Client: The target is alpha-L-fucosidase from Bacteroides clarus, possibly just one domain: MTAGQIVDNLIDIVSKNGNMMLNVGLRADGSLPETFRDELIKIGNWLKLNGEAIYDTRPFKVYGEGTFSINALVGKKKYADYMYTFTAKDIRFITKENTIYIFILDWPGNGKNIKIQNLNSKEIKNIKSVSFLASREKVRWKQDEDGLYITTPASLIGKYAYAFKVIMK

The starting design is a 79-residue minibinder: MYKIRKGSSLIIFDNIGDGDYGPIRVHFDKDGKITKSEGSDNEKISYKVEQDKKKGELIVTIYDKDKKEPTKKVFKFVD

In silico complex, binder last:
């Protein structure tokens, strides 16, 4: 698994009230592959930008939007399916206090309008602000009965998966 | 020592990028009791999951056929 795949699986697991453990397999001579060490460093750097949305958090009432789920892989003898790449249509929700974090598991594009169906005005009231977590930049948004609509930033900051921070009053 | 919430789950991945088997998933109830354990071992690595109710701990033992000694990871149940 690459750093991006590990990050996406971490977000999927945390959104479903889970904890991830990575067991590192060593070579027969006891060495750690250099490419895997580099992937761990990349994950650590991602957590420096996005860890607020992972640590000390709880699931939302629904885990997300999209179709992929790792639950379908449990109990198989092989798990090559963990190499599946999430898309910008794969959305996960994670909460802390009066905050909802919206993770998009791939970049949908700069200045794009994205729709979050589960954060519509019937389900979520009194949104105070929406920002892009990595840059702390406030983003344009609106909400109606069909969803919360967010315009992505003009430039991409970060890698792998991208969080929008929704603060309620 | 690692911490784990009651009523949560633990998903264990191994041999990142080279694994031949699916993840191991363990589910806990609100009291920290194991309610379900899913997944499979492979020819190289196997897992044993135990709990110590008196200490409020989960113990994961990892058996690697290329190593003489197993590795133990201990998690403390919280909240």
């Amino acid at each position: 698994m690459t750093a991006g795949q590990i990050v996406d699986n971490l977000i999927d697991i945390v959104s479903k009230n889970g904890n991830m453990m990575l067991n590192v397999g060593l070579r027969a001579d006891g060495s750690l592959p250099e490419t895997f060490r580099d992937e761990l460093i990349k994950i650590g750097n991602w957590l420096k930008l996005n860890g607020e949305a992972i640590y000390d958090t709880r699931p939302f009432k629904v885990y997300g939007e999209g179709t992929f789920s790792i639950n379908a892989l449990v109990g198989k003898k092989k798990y090559a399916d963990y190499m599946y790449t999430f898309t910008a249509k794969d959305i996960r929700f994670i909460t802390k206090e009066n905050t909802i974090y919206i993770f998009i598991l791939d970049w949908p594009g700069n200045g794009k309008n994205i729709k979050i169906q589960n954060l519509n005005s019937k389900e979520i009231k009194n949104i105070k602000s929406v920002s892009f977590l990595a840059s702390r930049e406030k983003v344009r948004w609106k909400q109606d009965e069909d969803g919360l609509y967010i315009t992505t930033p003009a430039s991409l900051i970060g890698k792998y998966a991208y969080a929008f921070k929704v603060i309620m009053k | 020592m690692y911490k784990i919430r009651k009523g949560s789950s633990l998903i264990i991945f191994d041999n990142i990028g080279d694994g031949d088997y699916g993840p191991i998933r363990v589910h806990f109830d609100k009291d920290g009791k194991i309610t379900k354990s899913e997944g499979s071992d492979n020819e190289k690595i196997s897992y044993k999951v135990e709990q110590d109710k008196k200490k409020g701990e989960l113990i994961v033992t990892i058996y690697d056929k290329d190593k003489k000694e197993p590795t133990k990871k201990v998690f403390k149940f919280v909240d």

Where do they meet?

Consultant: The binder's second strand, from Ser9 to Asn15, pairs with the target's backbone at Asn17, Asn19, Met21 and Asn23. Helices and loops of the target flank this pairing. All structures and outcomes here are model predictions, so experiments might show something different.

Client: What do I11T and N15F do in that strand?

Consultant: The variant is predicted to bind better and becomes the running best. Thr11, like isoleucine, touches target Ile13 and pairs with the target strand. Phe15 gives up asparagine's hydrogen bond to target Gly25 but reaches Met1, Ile6 and Phe36. Covering that hydrophobic patch plausibly helps, though either edit could contribute.

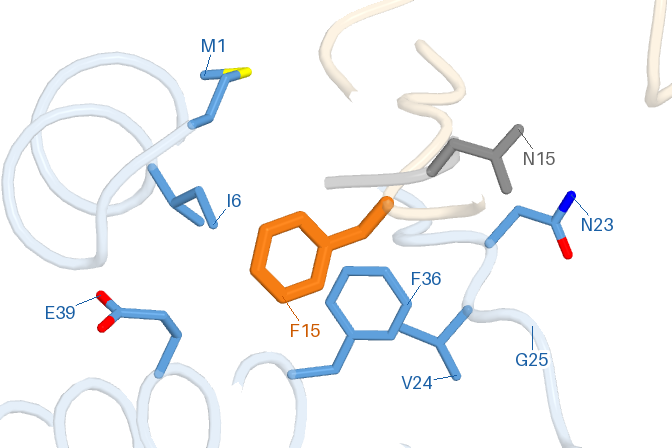
N15F near target Met1, Ile6 and Phe36, with the old side chain gray, the new one orange and target residues blue. In every panel, a dashed line is a polar contact in that particular model; the text goes by what most predictions agree on, which may be fewer bonds.

Client: And G17P, in the following loop?

Consultant: It is computed to be favorable and is carried forward. Glycine has no lasting target contact, whereas proline rests against target Pro33 and Phe36, and binder Phe15 now reaches target Leu40. Proline's ring adds nonpolar surface and may also stiffen the loop.

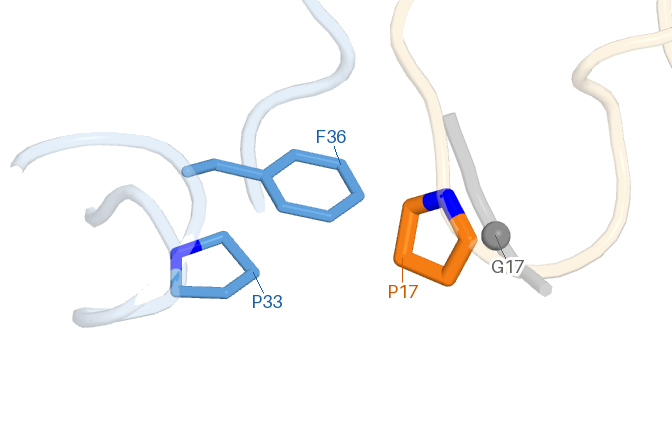
G17P beside target Pro33 and Phe36.

Client: What about P23V and G39E, in the third and fourth strands?

Consultant: Together they are predicted to stabilize the complex, and both stay. Val23, like proline, only grazes target Leu73, while Glu39 loses glycine's faint contact with target Gly75. The binder shifts: its Tyr2, Asp14 and Tyr21 gain contacts, and Phe13 and Phe15 lose some. The benefit may lie in that repositioning.

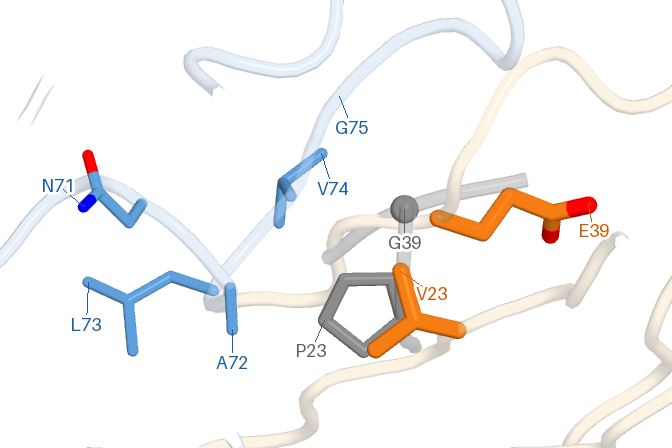
P23V and G39E with target Leu73, Val74 and Gly75.

Client: How does R5L fare in the first strand?

Consultant: It is predicted to bind far worse than the running best. Binder Arg5 lies against target Arg58, and leucine keeps that contact while removing the clash of like charges. That sounds helpful, so the contacts don't explain the loss.

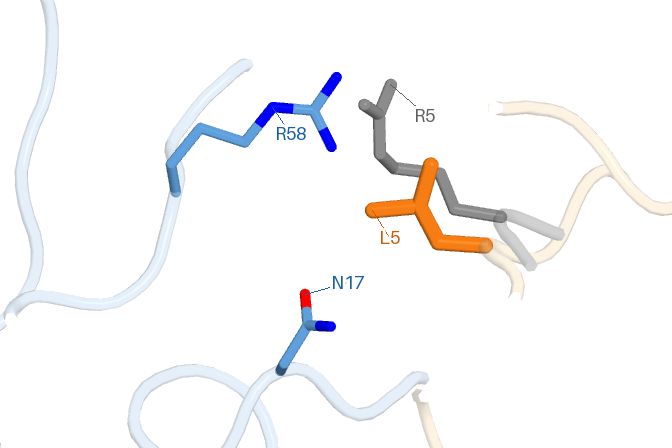
R5L near target Asn17 and Arg58.

Client: And I4Y with F13A?

Consultant: This variant is much less likely to bind, by the model. Tyr4 loses isoleucine's contact with target Asn19. Ala13 still pairs with the target backbone but cannot reach Met1, Met20 and Leu22 as the ring does. Emptying that hydrophobic space is a likely cost, though the edits aren't separated.

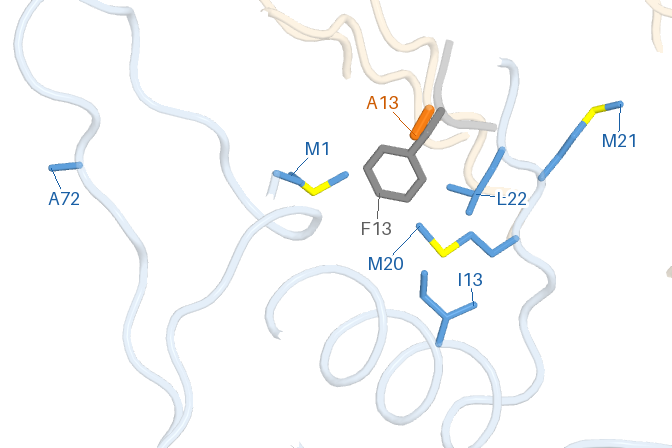
F13A with target Met1, Met20 and Leu22.

Client: What happens with R5K and D20Q?

Consultant: Predicted binding is about the same, so neither is kept. Lys5 leaves target Arg58 for Asn17 and a backbone hydrogen bond to Asn19, while neighboring bonds rearrange. Binder position 20 has no lasting contact either way. Given the leucine result, position 5 may prefer a long, positively charged side chain.

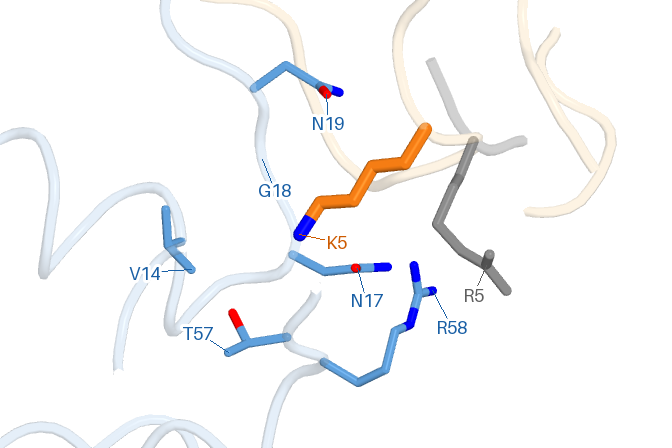
R5K among target Asn17, Asn19 and Arg58.

Client: How about D14F in the pairing strand, with E43Y in a loop?

Consultant: The pair is computed to be strongly unfavorable. Phe14 still touches target Asn23 but cannot make aspartate's hydrogen bond to it. Binder position 43 stays clear of the target, which makes that lost bond the likelier cause, without proving it.

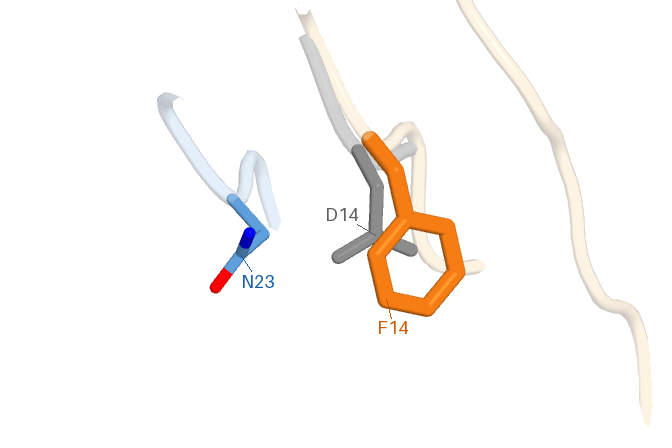
D14F beside target Asn23.

Client: Does the loop edit S40T matter?

Consultant: It is computed to be roughly neutral and isn't adopted. Threonine brushes target Tyr82, where serine has no lasting contact. Binder Tyr21 gains target Met83, while Asp14 fits less closely against target Asn23, and these changes may offset each other.

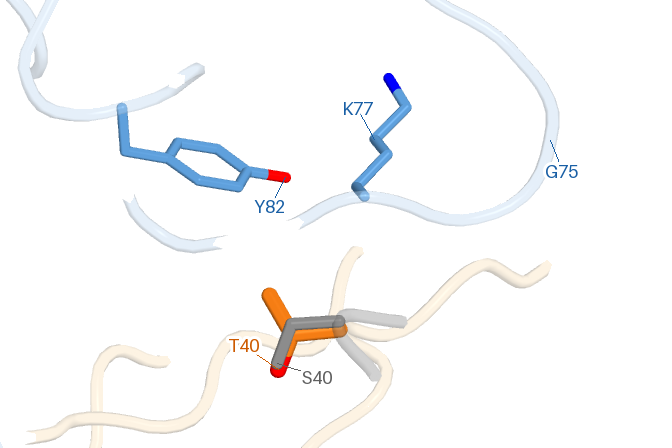
S40T near target Lys77 and Tyr82.

Client: And F15N with the loop edit N42Q?

Consultant: The variant is predicted to bind worse. Asn15 keeps the backbone pairing with target Asn23 but loses the ring's contacts with Met1, Ile6, Leu22 and Phe36, plus the pairing with Gly25. Gln42 newly touches target Tyr79, apparently too little to make up for uncovering the hydrophobic patch.

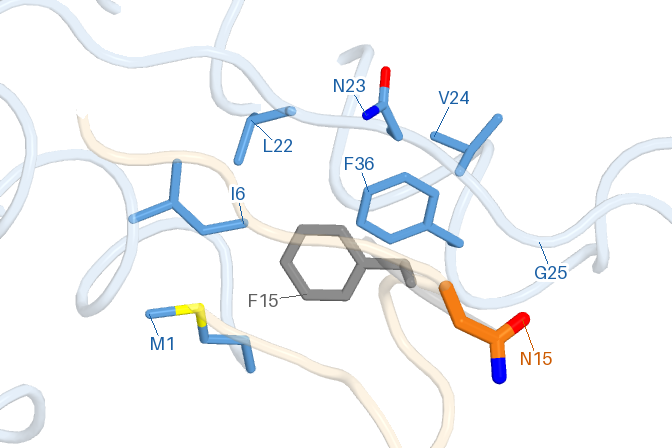
F15N with target Met1, Ile6, Leu22 and Phe36.

Client: What does D31N do?

Consultant: Predicted binding is essentially unchanged, and the running best stands. Neither side chain at this loop position holds a target contact, so removing the charge probably matters little.

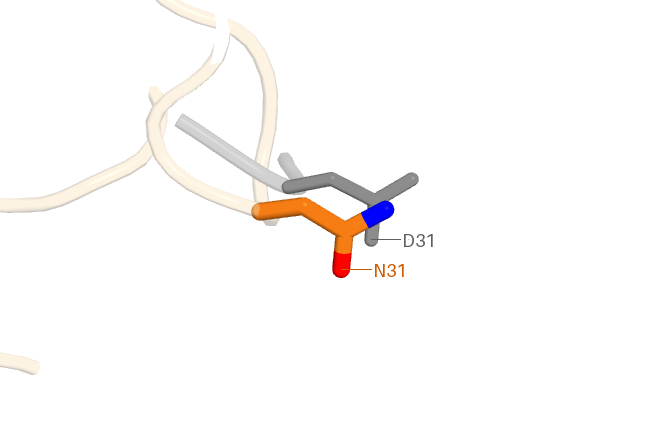
D31N, with no target residue close enough to be drawn.

Client: What about T11W and F13M, both in the pairing strand?

Consultant: They are predicted to destabilize the complex severely. Both keep their predecessors' contacts and add target Leu73, so no missing contact accounts for this. Tryptophan may crowd the space, or flexible methionine may fill it less well than a flat ring.

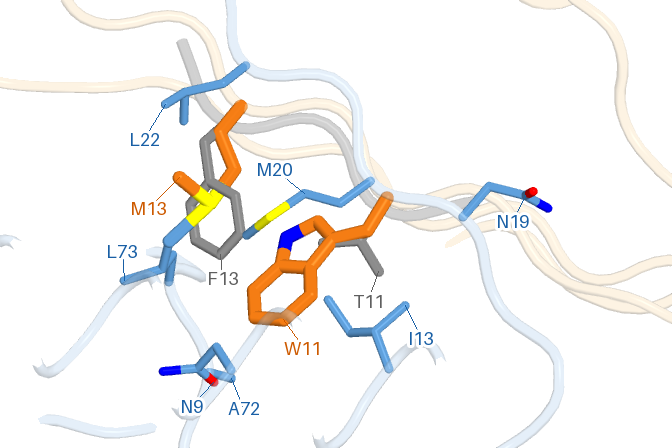
F13M and T11W with target Ile13, Met20, Leu22 and Leu73.

Client: And R5W with S9N?

Consultant: By the model, this variant is far less likely to bind. The binder shifts, and Trp5 lies against target Lys16 and Asn19 instead of Arg58. Asn9 loses serine's backbone bonds to target Asn17 and Asn19, only skimming Lys61. That end of the pairing appears to come undone, through either edit or both.

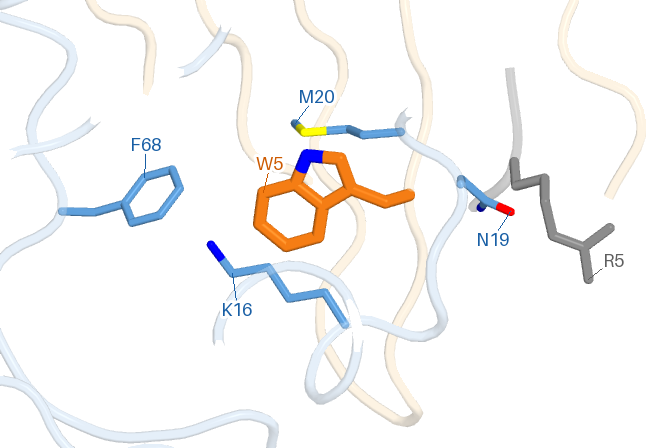
R5W near target Lys16 and Asn19, with the old binder laid onto the new pose.

Client: How do I4S and G7S fare, in the first strand and its loop?

Consultant: They are computed to be unfavorable. Ser4 trades isoleucine's packing against target Asn19 for a hydrogen bond, and Ser7 bonds to Asn19 in place of glycine's backbone bond to Asn17. Binder Ser8 switches partners and Ser9 loses backbone bonds, so the new network seems a poor exchange.

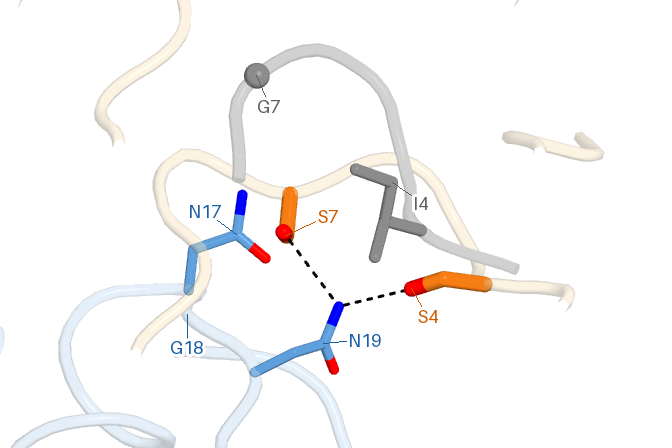
G7S and I4S near target Asn17, Gly18 and Asn19, with the old binder laid onto the new pose.

Client: What about E38Y in the fourth strand?

Consultant: It is predicted to bind about equally well and is set aside. Glutamate only grazes target Val74, while tyrosine settles against Tyr79 and Ala80. Binder Arg25 also gains a salt bridge to target Asp81. Extra contacts with this loop seem to add little.

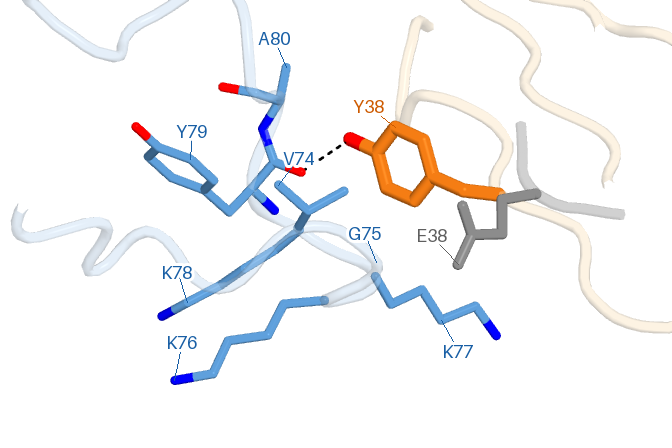
E38Y with target Val74, Tyr79 and Ala80.

Client: And F15M with I62Y, in the sixth strand?

Consultant: This pair is predicted to destabilize the complex. Met15 keeps target Leu22 and Phe36 and adds Val24, but loses Met1 and Ile6. Tyr62 hydrogen-bonds to target Asn23, which isoleucine scarcely reaches. As with Asn15, poorer coverage of the patch is a plausible cause, though neither edit appears alone.

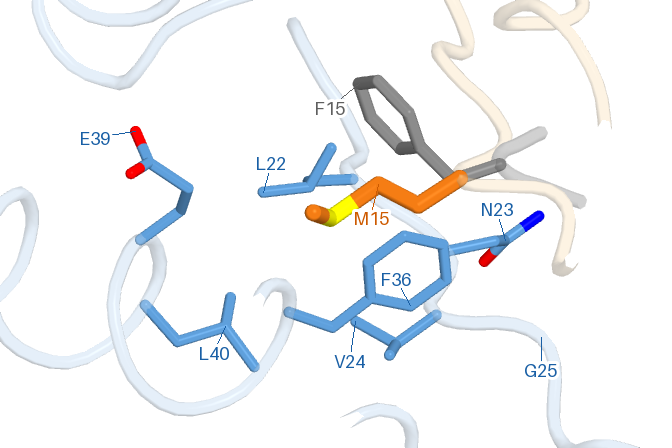
F15M beside target Leu22, Val24 and Phe36.

Client: What does R25S do in the third strand?

Consultant: The variant is about as likely to bind, by the model, and isn't kept. Arginine's slight contact with target Ile13 gives way to an equally slight one with Tyr82, suggesting a peripheral position.

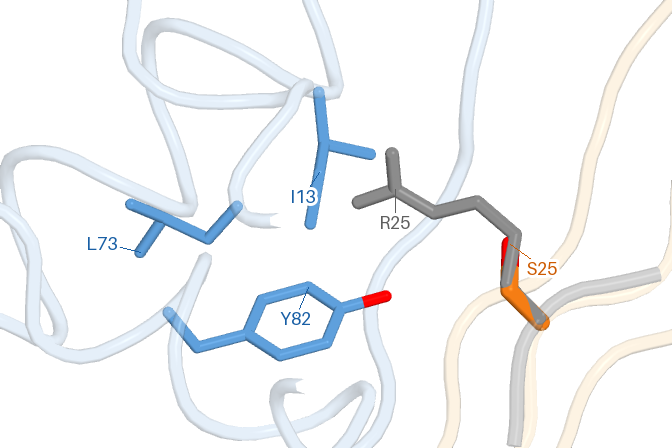
R25S near target Ile13, Leu73 and Tyr82.

Client: And I4L?

Consultant: The swap is computed to be about neutral, so isoleucine stays. Both side chains lie against target Asn19, and their similar size and nonpolar character probably make them interchangeable.

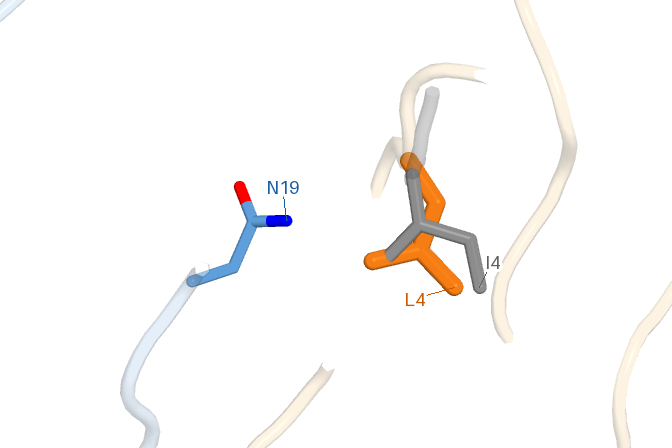
I4L beside target Asn19.

Client: Which design is best overall?

Consultant: The one carrying I11T, N15F, G17P, P23V and G39E. It is predicted to bind far better than the start, with a confidently modelled interface: MYKIRKGSSLTIFDFIPDGDYGVIRVHFDKDGKITKSEESDNEKISYKVEQDKKKGELIVTIYDKDKKEPTKKVFKFVD

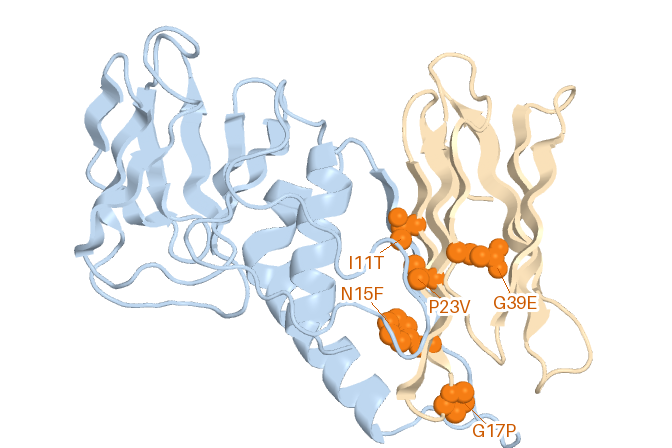
The final complex, with the target pale blue, the binder pale orange and side chains that differ from the start as orange spheres.

Client: So what does this target want from a binder?

Consultant: The predictions favor an unbroken backbone pairing from binder Ser9 to Phe15, along target Asn17 to Gly25. They favor phenylalanine at binder positions 13 and 15, covering target Met1, Ile6, Met20, Leu22 and Phe36, with a hydrogen-bonding Asp14 between them for target Asn23. That evidence comes from paired edits. Proline suits binder position 17, where it ends up against target Gly25, Leu26 and Arg27.

At the other end, they favor isoleucine or leucine at binder position 4, arginine or lysine at 5, and the existing Gly7 to Ser9 stretch. They argue against hydrophobic residues at 5 or 14, replacing either phenylalanine, and possibly bulk at 11. Adding peripheral contacts brings little predicted gain, so preserving the strand pairing and the hydrophobic cover beside it comes first.